The target is peptidyl-tRNA hydrolase from Thermoplasma acidophilum: MVKKMVIAVRKDLDMGKGKIAAQVAHAAVTCAIRSMKINRDVFNEWYDEGQRKIVVKVNDLDEIMEIKRMADSMGIVNEIVQDRGYTQVEPGTITCIGLGPDEEEKLDKITGKYKLL

The starting antibody Fv, numbered sequentially along each chain, is: VH: EVQLVQSGAEVKKPGASVKVSCKASGYTFTNHLMHWVRQAPGQGLEWIGGIFPKADFTKYRQKFQGRVTMTADTSTSTVYMELSSLRSEDTAVYYCARDRFDLGDYSSRFGLDVWGQGTLVTVSS VL: DVQVTQSPSSLSASVGDRVTITCRSSQSIEDSDGNRYFSWYLHKPGKAPQLLIYEASIRESGVPDRFSGSGSGTDFTLTISSLQPEDFATYYCMQNLLAIGTFGQGTKVEIK

Modelled complex:
């Protein structure tokens, strides 16, 4: 089965391109490290397949939290990213959530309805 | 009041299949995982798998993969577990159990809080 | 799959005794947000199992406060501070990391 990672970014925060890139990178690293620990076989397949990553946009925090609850129910590694307050947004603001790596089909059930960033 | 009511006892021959139903009431059916757990005579509890009706998504313990199928009918709030290629060691009481984790309640956490009454499945020649 | 080792497999105790049961998972079942995918159950013959503790340490509604759970990472403990006659039963822990459940083998608590 094809594996991917999906990062969902809040579009309601007006983050600049550099901030978005840093937040997405944080989510990707944290999800990868976690998956190496608790979902090793899926991580290895994703890594060996080329580490495919998809970034989607969501409207607000409520959609981030819905994504998280769906991922938990389906046993998908997920990591919320909070901004530390260095630029542009208030400290502790949830900016994005990373999902996986996991099966593309599982992830599509949660994030397939959201547009690419 | 949250309730889970299971179908009645079954007697089967080796090689047959059994399908146990679990009808849920008193809560938002699609917001909760449903688990299946069995206990063979003299043995401990054994998790078989679970179904998340909202996503029509299942996970199974590896030892049951290929022999178990879980389905849900949202119109009747009923979950089914079918176990095929039955052996004598499949003789057990089978339970459905709701997960308290509620998709609609951000404060909720995992735990099998409501259980069906159990269904005895006997596999004998 | 995550393995769970529960100990002891059985114990004898008197009413009023403090009872401690432990479970160890083969890997951490705590996530980066501190969620612990761990729960404790009581089971008596002829009855369905009953949830006692969820999230490793939170008592289910209606469970007496003599039951307490603790632990993190791989090591988890159920404590019954003063055993009552209705507490003689078999106790199970369960982990459910990544939506895959594993019960411990159980601890039968018998009257001494």
């Amino acid at each position: 089965m094809v594996k991917k990672m999906v990062i969902a970014v809040r579009k309601d925060l007006d983050m600049g391109k550099g901030k978005i890139a840093a937040q997405v990178a944080h989510a990707a690293v944290t999800c990868a490290i976690r998956s190496m620990k608790i979902n090793r076989d899926v991580f290895n397949e994703w890594y060996d397949e080329g580490q495919r990553k998809i970034v989607v946009k969501v409207n607000d925090l409520d959609e981030i939290m819905e994504i998280k609850r769906m991922a938990d129910s389906m046993g998908i590694v997920n990591e919320i990213v909070q901004d530390r307050g260095y630029t542009q947004v208030e400290p502790g603001t949830i900016t994005c959530i990373g999902l996986g790596p996991d099966e593309e089909e599982k992830l599509d059930k949660i994030t397939g309805k959201y547009k690419l960033l | 009041e949250v309730q889970l009511v299971q179908s009645g006892a079954e007697v089967k021959k080796p090689g047959a299949s059994v399908k146990v139903s679990c009808k849920a009431s008193g809560y938002t059916f699609t917001n909760h995982l449903m688990h299946w757990v069995r206990q063979a005579p003299g043995q401990g509890l054994e998790w078989i798998g679970g179904i998340f009706p909202k996503a029509d998504f299942t996970k199974y313990r590896q030892k049951f993969q290929g022999r178990v199928t879980m389905t849900a009918d949202t119109s009747t709030s009923t979950v089914y577990m079918e176990l095929s290629s039955l052996r004598s060691e499949d003789t057990a009481v089978y339970y459905c159990a709701r997960d308290r984790f509620d998709l609609g309640d951000y404060s909720s956490r995992f735990g099998l809080d409501v259980w069906g009454q159990g269904t005895l499945v006997t596999v004998s020649s | 799959d995550v393995q769970v080792t529960q100990s002891p497999s059985s114990l004898s105790a008197s009413v009023g005794d403090r009872v401690t049961i432990t479970c160890r998972s083969s890997q951490s079942i705590e996530d980066s947000d501190g969620n612990r995918y761990f729960s404790w159950y009581l089971h008596k013959p002829g009855k369905a199992p009953q949830l006692l503790i969820y999230e490793a340490s939170i008592r289910e509604s209606g469970v007496p406060d003599r039951f307490s759970g603790s632990g993190s990472g791989t090591d988890f403990t159920l404590t019954i501070s003063s055993l009552q006659p209705e507490d003689f039963a078999t106790y199970y822990c369960m982990q459910n990391l990544l939506a895959i459940g594993t019960f411990g083998q159980g601890t039968k608590v018998e009257i001494k």

Every structure and outcome here is a computer prediction, and none has been confirmed by experiment.

Does heavy L33V/F57W/S108A hurt binding, when Leu33 rests on target Ser73, Phe57 lies against target Met74 and Lys106, and Ser108 hydrogen-bonds to target Arg69? Yes, it hurts predicted binding, so the starting design remains the current lead. Trp57 keeps the same partners, but Val33 only grazes its serine and Ala108 lets go of the arginine. The lost hydrogen bonds are a plausible cause, though no replacement is tested alone.

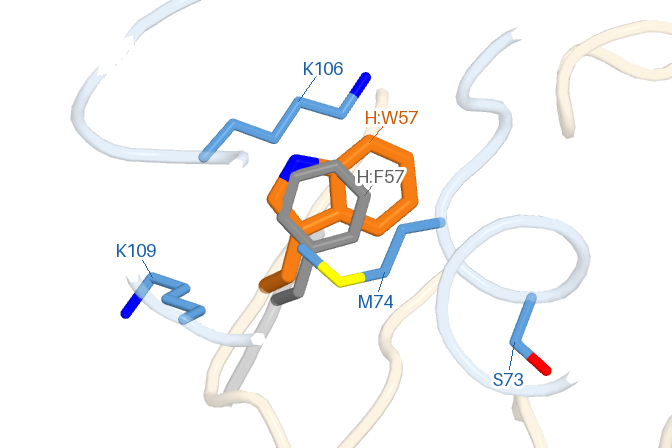
Heavy F57W is shown with the old side chain in gray, the new one in orange, and target Ser73, Met74, Lys106 and Lys109 in blue. Only one of the repeated predictions is pictured each time, with dashes for its possible hydrogen bonds; the discussion ignores those that don't recur across predictions.

Heavy Phe101 lies against target Arg69 and Asp72, light Asp33 forms a salt bridge with target Lys68, and light Leu97 touches target Ile38. Is the interaction likely to be reinforced by heavy F101Y with light D33Q/L97Y? Yes, it is predicted to be reinforced, and this variant becomes the current lead. Heavy Tyr101 keeps the ring's packing and adds a hydrogen bond to target Asp72, which light Tyr37 now bonds as well. Light Gln33 settles on target Ile80, light Asp31 takes over the salt bridge, and light Tyr97 stays on target Ile38. Giving the target's aspartate hydroxyl partners may contribute, but the replacements share the credit.

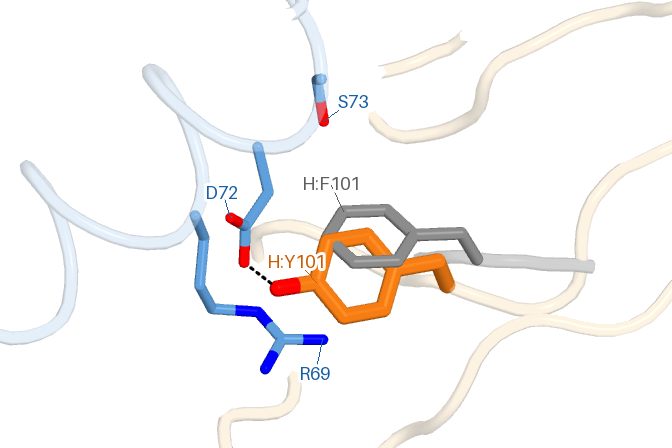
Heavy F101Y is shown with target Arg69, Asp72 and Ser73.

Heavy Leu33 touches target Ser73, while heavy Ala55 meets target Met74 and bonds through its backbone to target Lys109. Heavy Gly104 has no stable partner, and heavy Ser107 brushes target Arg69. Would heavy L33S/A55L/G104R/S107K help or hurt? Neither, really, in the prediction, and the current lead stays. Leu55 repeats the alanine's contacts and the other new residues hold nothing, which may be why little changes.

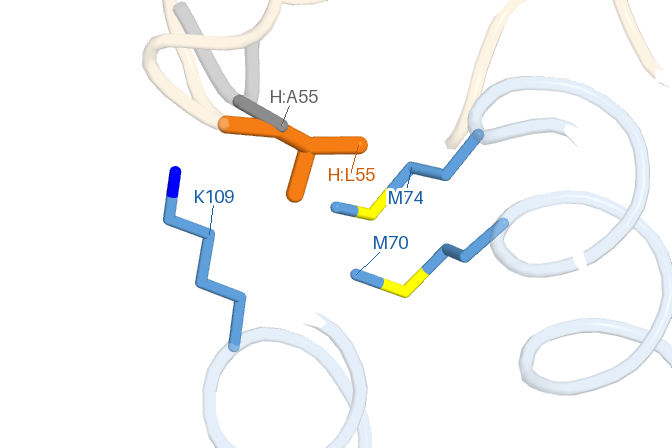
Heavy A55L is shown with target Met70, Met74 and Lys109.

Would heavy A55L/T58A/D102S with light I58N tighten or loosen the grip? Heavy Ala55 contacts target Met74 and Lys109, the backbone of heavy Asp102 bonds to target Arg69, and neither chain's residue 58 engages the target. The modelled grip tightens, making this the current lead. Heavy Leu55 spans target Met70 and Met74, giving up the backbone bond, and heavy Lys54 also reaches Met70. Heavy Ser102 keeps the bond to the arginine. Leucine suits these greasy methionines, but it brings no gain in the previous variant, so its companions probably matter.

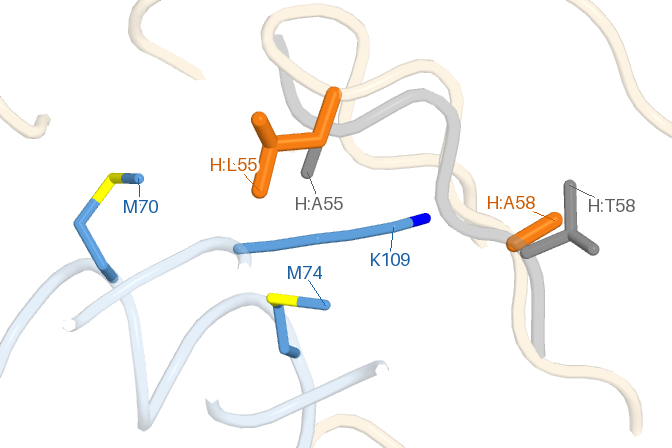
Heavy A55L/T58A is shown with target Met70, Met74 and Lys109.

Heavy Phe52 and Leu55 both cover target Met70 and Met74, with Phe52 also on target Ser73. Heavy Tyr101 bonds to target Asp72, and light Tyr97 touches target Ile38. Does heavy F52L/L55A/Y101F with light Y97I hurt binding? No, predicted binding is essentially unchanged, and the current lead is kept. Packing on the methionines thins, heavy Phe101 cannot make the hydroxyl's bond, and light Ile97 only skims the target. Heavy Ala55 regains its backbone bond to target Lys109, but the contacts do not fully explain the tolerance.

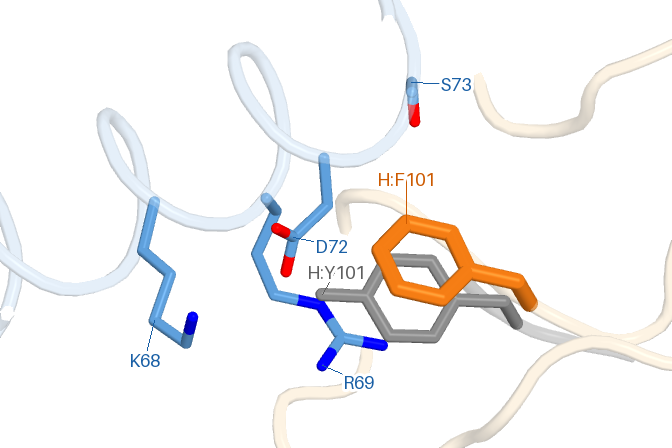
Heavy Y101F is shown with target Lys68, Arg69, Asp72 and Ser73.

Is the interaction likely to be reinforced by heavy F52L/A58T/Y101F with light Q33D? Heavy Phe52 covers target Met70, Ser73 and Met74, heavy Ala58 is free, heavy Tyr101 bonds to target Asp72, and light Gln33 rests on target Ile80. No, the computed interaction is left much as is, and so is the current lead. Heavy Leu52 hardly reaches the target, but heavy Phe101 stays packed and light Asp33 pairs with target Lys68. New backbone bonds from heavy Leu55 and Asp56 to target Lys109 may offset the losses.

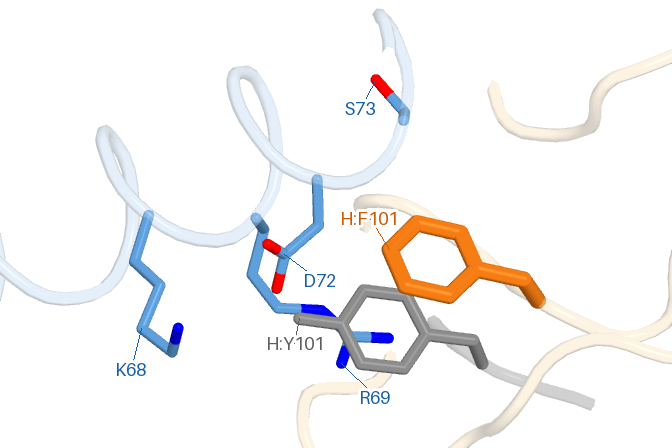
Target Lys68, Arg69, Asp72 and Ser73 are drawn with heavy Y101F.

Heavy Phe52 and Lys54 share target Met70, heavy Tyr106 lies on target Met65 and Arg69 and bonds to the backbone of target Asp62, and light Ala99 skims target Asp72 through Gly75. Would heavy F52Y/K54F/Y106N with light A99N help or hurt? It is predicted to hurt, and is set aside. Heavy Tyr52 keeps only target Ser73, whose backbone light Asn99 now bonds, and heavy Phe54 stays on Met70. The shorter heavy Asn106 bonds to Arg69 but loses the ring's packing there and the link to Asp62. Reduced coverage of this target helix may outweigh the new polar contacts.

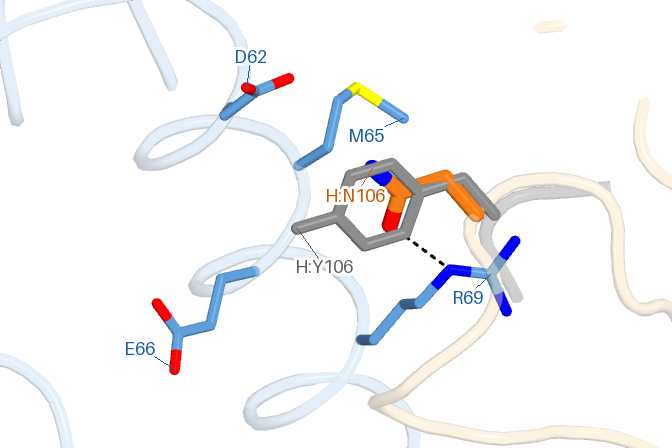
Heavy Y106N is shown with target Asp62, Met65, Glu66 and Arg69.

Would heavy F52L alone, removing a CDR-H2 ring that covers target Met70, Ser73 and Met74, tighten or loosen the grip? Neither, by the prediction, so the current lead stands. Leu52 keeps only the serine contact, while light Ala99 closes on that same residue and light Gln33 bonds to target Gln82. The ring appears dispensable, perhaps because heavy Leu55 and Phe57 still cover the methionine patch.

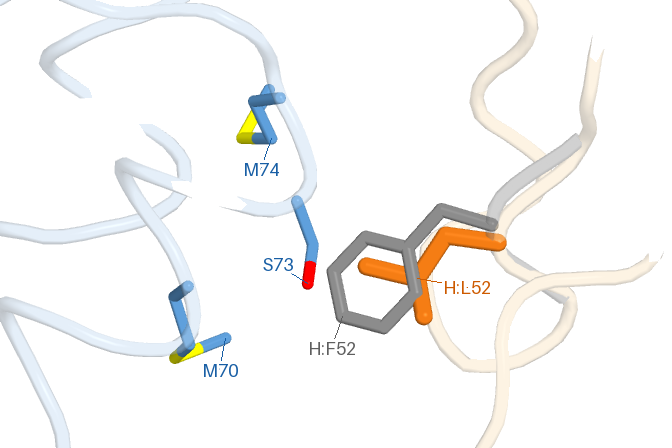
Heavy F52L is shown with target Met70, Ser73 and Met74.

Does heavy H32Y/L33S/F52L/R109G hurt binding, given that His32 has no stable partner, Leu33 and Phe52 meet at target Ser73, and Arg109 sits near the like-charged target Arg69? Yes, predicted binding suffers badly, and the variant is dropped. Tyr32 and Ser33 hold nothing, and Leu52 only brushes the serine. Gly109 bonds through its backbone to target Asp72, but the unchanged heavy Tyr101 loses its hold on both Arg69 and Asp72. Shrinking several side chains together may let CDR-H3 shift out of position.

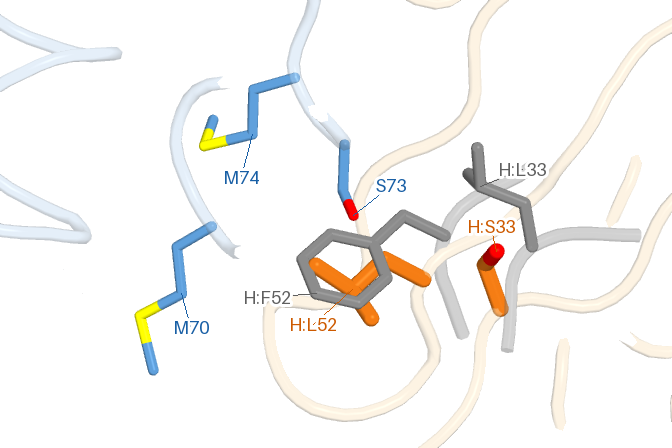
Heavy L33S/F52L is shown with target Met70, Ser73 and Met74.

Heavy Asn31 makes no lasting contact, heavy Phe52 covers target Ser73 and the nearby methionines, heavy Arg109 is near target Arg69, and light Tyr97 touches target Ile38. Is the interaction likely to be reinforced by heavy N31D/F52L/R109G with light Y97L? No, it is expected to stay as is, and the current lead holds. Heavy Asp31 and Gly109 engage nothing, heavy Leu52 keeps the serine, and light Leu97 keeps the isoleucine. Heavy Tyr101 stays in place, suggesting that the glycine need not disrupt the loop by itself.

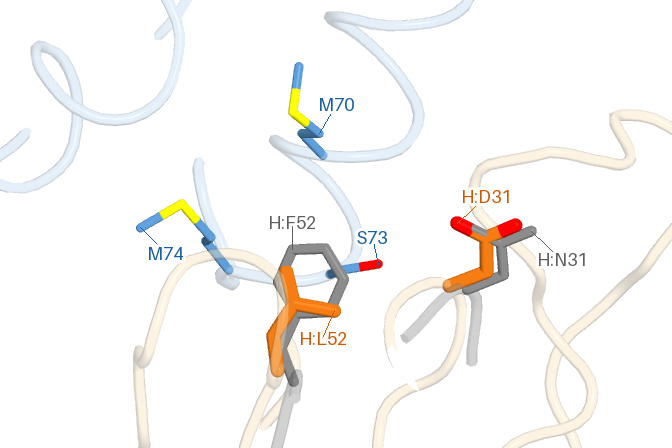
Heavy N31D/F52L is shown with target Met70, Ser73 and Met74.

Would heavy K59M, which removes a positive charge from beside target Lys106, help or hurt? Neither, really, as modelled, and it is not carried forward. Met59 rests on target Gly75, while heavy Phe52 and Leu55 slip off target Met70. Any relief from repulsion may be small, or cancelled by the lost packing.

Heavy Tyr106 spans target Asp62, Met65 and Arg69, light Gln27 and Tyr97 touch target Ile38, and light Gln33 touches target Ile80. Would heavy Y106E with light Q27N/Q33G/Y97K tighten or loosen the grip? It loosens the predicted grip greatly, leaving the current lead in place. Heavy Glu106 gains a salt bridge to Arg69, but gives up the ring's packing and brings a negative charge close to Asp62. Light Gly33 loses contact, while light Asn27 and Lys97 stay on Ile38. An acid probably fits this partly greasy, partly acidic site poorly, although the light replacements may add to the damage.

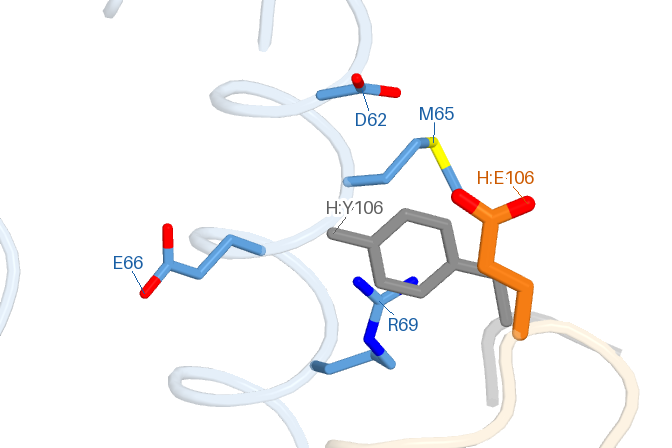
Heavy Y106E is shown with target Asp62, Met65, Glu66 and Arg69.

Does heavy H32Y/L33S/F52L with light R36K hurt binding, when heavy Leu33 and Phe52 share target Ser73 and the other two residues have no stable partner? No, computed binding is essentially unchanged, and the current lead stays. Heavy Leu52 holds the serine, heavy Ser33 grazes it, and heavy Lys54 pairs with target Glu66. These same heavy replacements fare far worse alongside heavy R109G, which is tolerated elsewhere, so that loss seems to arise from the combination.

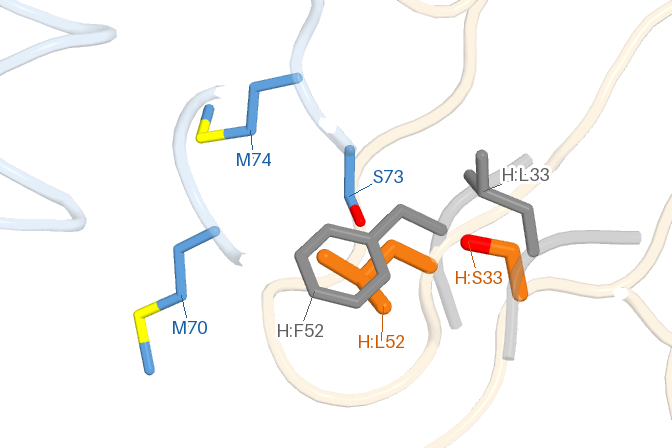
Target Met70, Ser73 and Met74 are drawn with heavy L33S/F52L.

Heavy Phe52 covers target Met70, Ser73 and Met74, heavy Ser107 brushes target Arg69, and heavy Gly104 and light Asn96 make no lasting contact. Is the interaction likely to be reinforced by heavy F52L/G104R/S107K with light N96L? Yes, slightly, in the prediction, and this becomes the current lead. Heavy Arg104 forms a salt bridge with target Glu66, heavy Leu52 keeps the serine, and heavy Lys107 and light Leu96 add no contacts. The charge pair may explain the small gain, but it depends on context, since the earlier variant with heavy G104R shows neither bridge nor benefit.

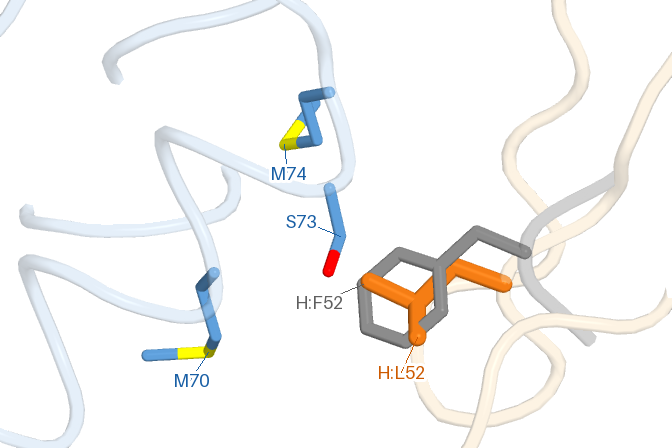
Target Met70, Ser73 and Met74 are drawn with heavy F52L.

Heavy Tyr101 holds target Arg69 and Asp72, the backbone of heavy Ser102 bonds to that arginine, light Ser32 bonds to target Glu79, and light Gly34 is free. Would heavy Y101L/S102D with light S32E/G34L help or hurt? It hurts the modelled interaction and is not kept. Heavy Leu101 and Asp102 only graze the target, and heavy Arg104 and Asp105 lose their bonds to it. Light Glu32 pairs with target Lys68, while light Leu34 touches nothing. Since phenylalanine is tolerated at heavy 101, the missing flat ring is a likely cause.

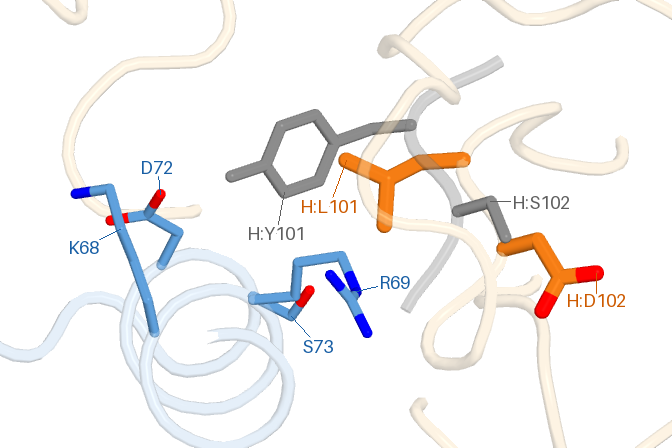
Heavy Y101L/S102D is shown with target Lys68, Arg69, Asp72 and Ser73.

Would heavy L52Y/K54L/Y101L/S102D tighten or loosen the grip? Leu52 touches target Ser73, Lys54 contacts target Glu66 and Met70, Tyr101 holds target Arg69 and Asp72, and Ser102 bonds to that arginine. The predicted grip is far looser, and the current lead stands. Tyr52 hydrogen-bonds to the serine and Asp102 keeps the backbone bond, but Leu101 scarcely reaches the target and Leu54 leaves it. Heavy Arg104 also parts from Glu66, so losing both salt bridges may compound the loss of the ring.

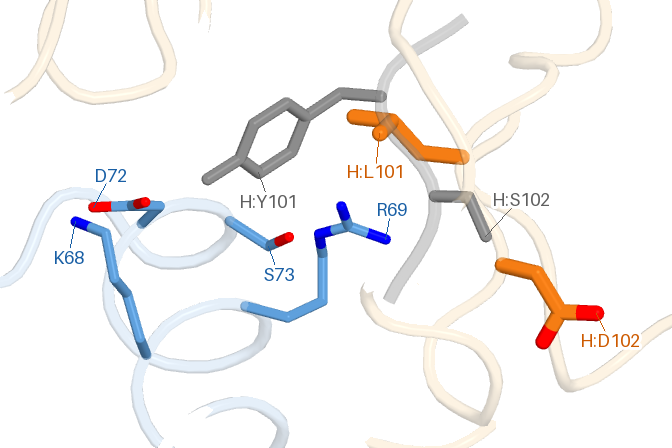
Target Lys68, Arg69, Asp72 and Ser73 are drawn with heavy Y101L/S102D.

Heavy Lys59 lies near target Lys106, heavy Tyr101 and light Tyr37 both bond to target Asp72, and light Leu98 rests on target Ile38, Asn39 and Gly75. Does heavy K59G/Y101D with light Y37K/L98H hurt binding? Yes, binding is predicted to weaken, and the variant is dropped. Heavy Asp101 forms a salt bridge with target Arg69, but both tyrosine bonds vanish and light Lys37 only brushes the aspartate. Light His98 keeps just the isoleucine, and heavy Gly59 touches nothing. Matching charges seem a poor substitute for well-seated rings here.

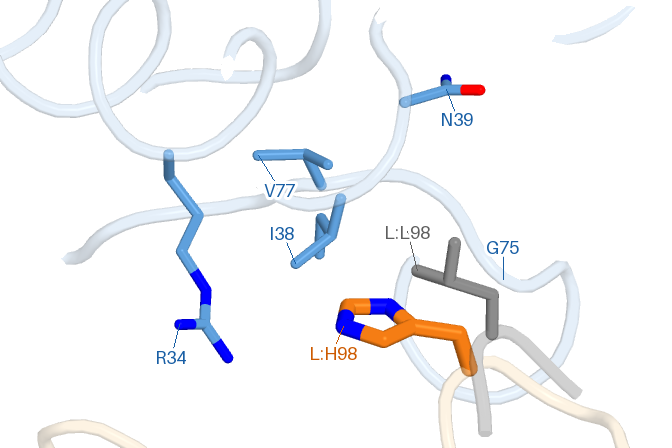
Light L98H is shown with target Arg34, Ile38, Asn39, Gly75 and Val77.

Heavy Leu52 and Leu55 touch target Ser73 and Met74 respectively, heavy Ser102 bonds to target Arg69, and light Gln33 skims target Ile80. Is the interaction likely to be reinforced by heavy L52F/L55A/S102D with light Q33E? No, the prediction leaves it about as is, and the current lead remains. Heavy Phe52 regains the methionines, while the backbones of heavy Ala55 and Asp102 bond to target Lys109 and Arg69 respectively. Light Glu33 takes target Lys68 from light Asp31, and light Tyr37 loses its bond to target Asp72, so gains and losses probably balance.

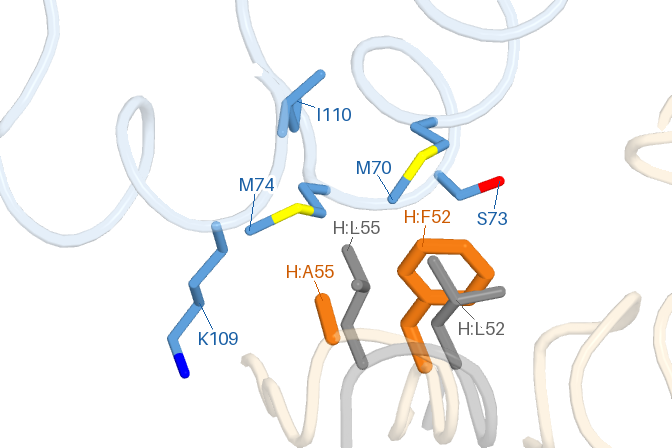
Heavy L52F/L55A is shown with target Met70, Ser73, Met74, Lys109 and Ile110.

Would heavy L33S alone, replacing the CDR-H1 leucine that rests on target Ser73, help or hurt? It is predicted to help slightly, and this variant becomes the current lead. Ser33 makes no lasting contact with the target and nothing is gained elsewhere, so the contacts do not explain the improvement.

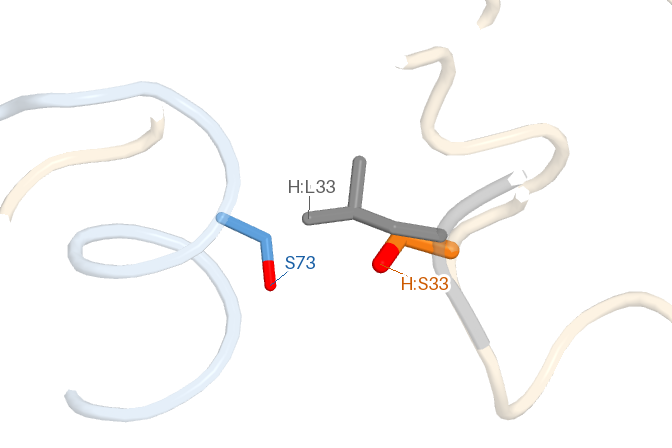
Heavy L33S is shown with target Ser73.

The best design overall, predicted to bind far better than the start, carries heavy L33S/F52L/A55L/T58A/F101Y/D102S/G104R/S107K and light D33Q/I58N/N96L/L97Y: VH: EVQLVQSGAEVKKPGASVKVSCKASGYTFTNHSMHWVRQAPGQGLEWIGGILPKLDFAKYRQKFQGRVTMTADTSTSTVYMELSSLRSEDTAVYYCARDRYSLRDYKSRFGLDVWGQGTLVTVSS VL: DVQVTQSPSSLSASVGDRVTITCRSSQSIEDSQGNRYFSWYLHKPGKAPQLLIYEASNRESGVPDRFSGSGSGTDFTLTISSLQPEDFATYYCMQLYLAIGTFGQGTKVEIK

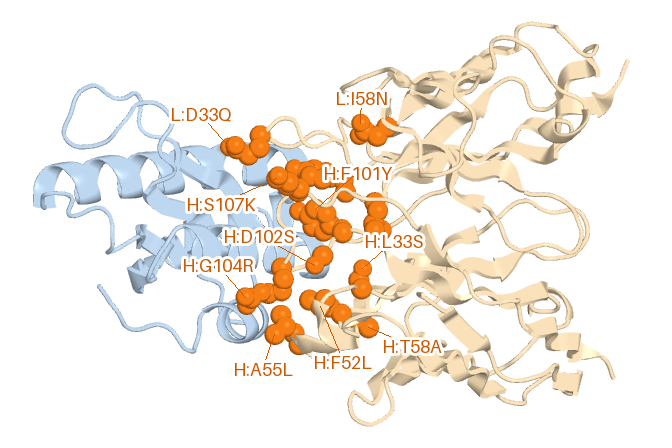
The final complex is shown with the target in pale blue, the binder in pale orange, and side chains that differ from the start as orange spheres.

What does this target want from a binder? The predictions favor a close hold by CDR-H3 on the target helix running from Asp62 to Met74. Target Arg69 is the center, with backbone hydrogen bonds from heavy Ser102, Asp105, Tyr106 and Ser108 and a further bond from the Ser108 hydroxyl. Heavy 101 does best with an aromatic ring: phenylalanine is tolerated, and tyrosine joins light Tyr37 in bonding to target Asp72. Tyrosine is also favored at heavy 106, where it covers target Met65 and reaches target Asp62.

Around this center, the favored designs put hydrophobic heavy Leu55 and Phe57 on the patch formed by target Met70 and Met74, a CDR-L1 acid beside target Lys68, and basic residues at heavy 54 and 104, although their salt bridges to target Glu66 come and go and are absent from the final model. Heavy 52 accepts leucine or phenylalanine, and serine is slightly preferred to leucine at heavy 33.

The predictions disfavor variants that remove the ring at heavy 101 or 106, even in exchange for a salt bridge, that lose the hydroxyl at heavy 108, or that shrink heavy 33, 52 and 109 together. Each of these warnings comes from variants with several replacements, so the blame on any single position is an inference.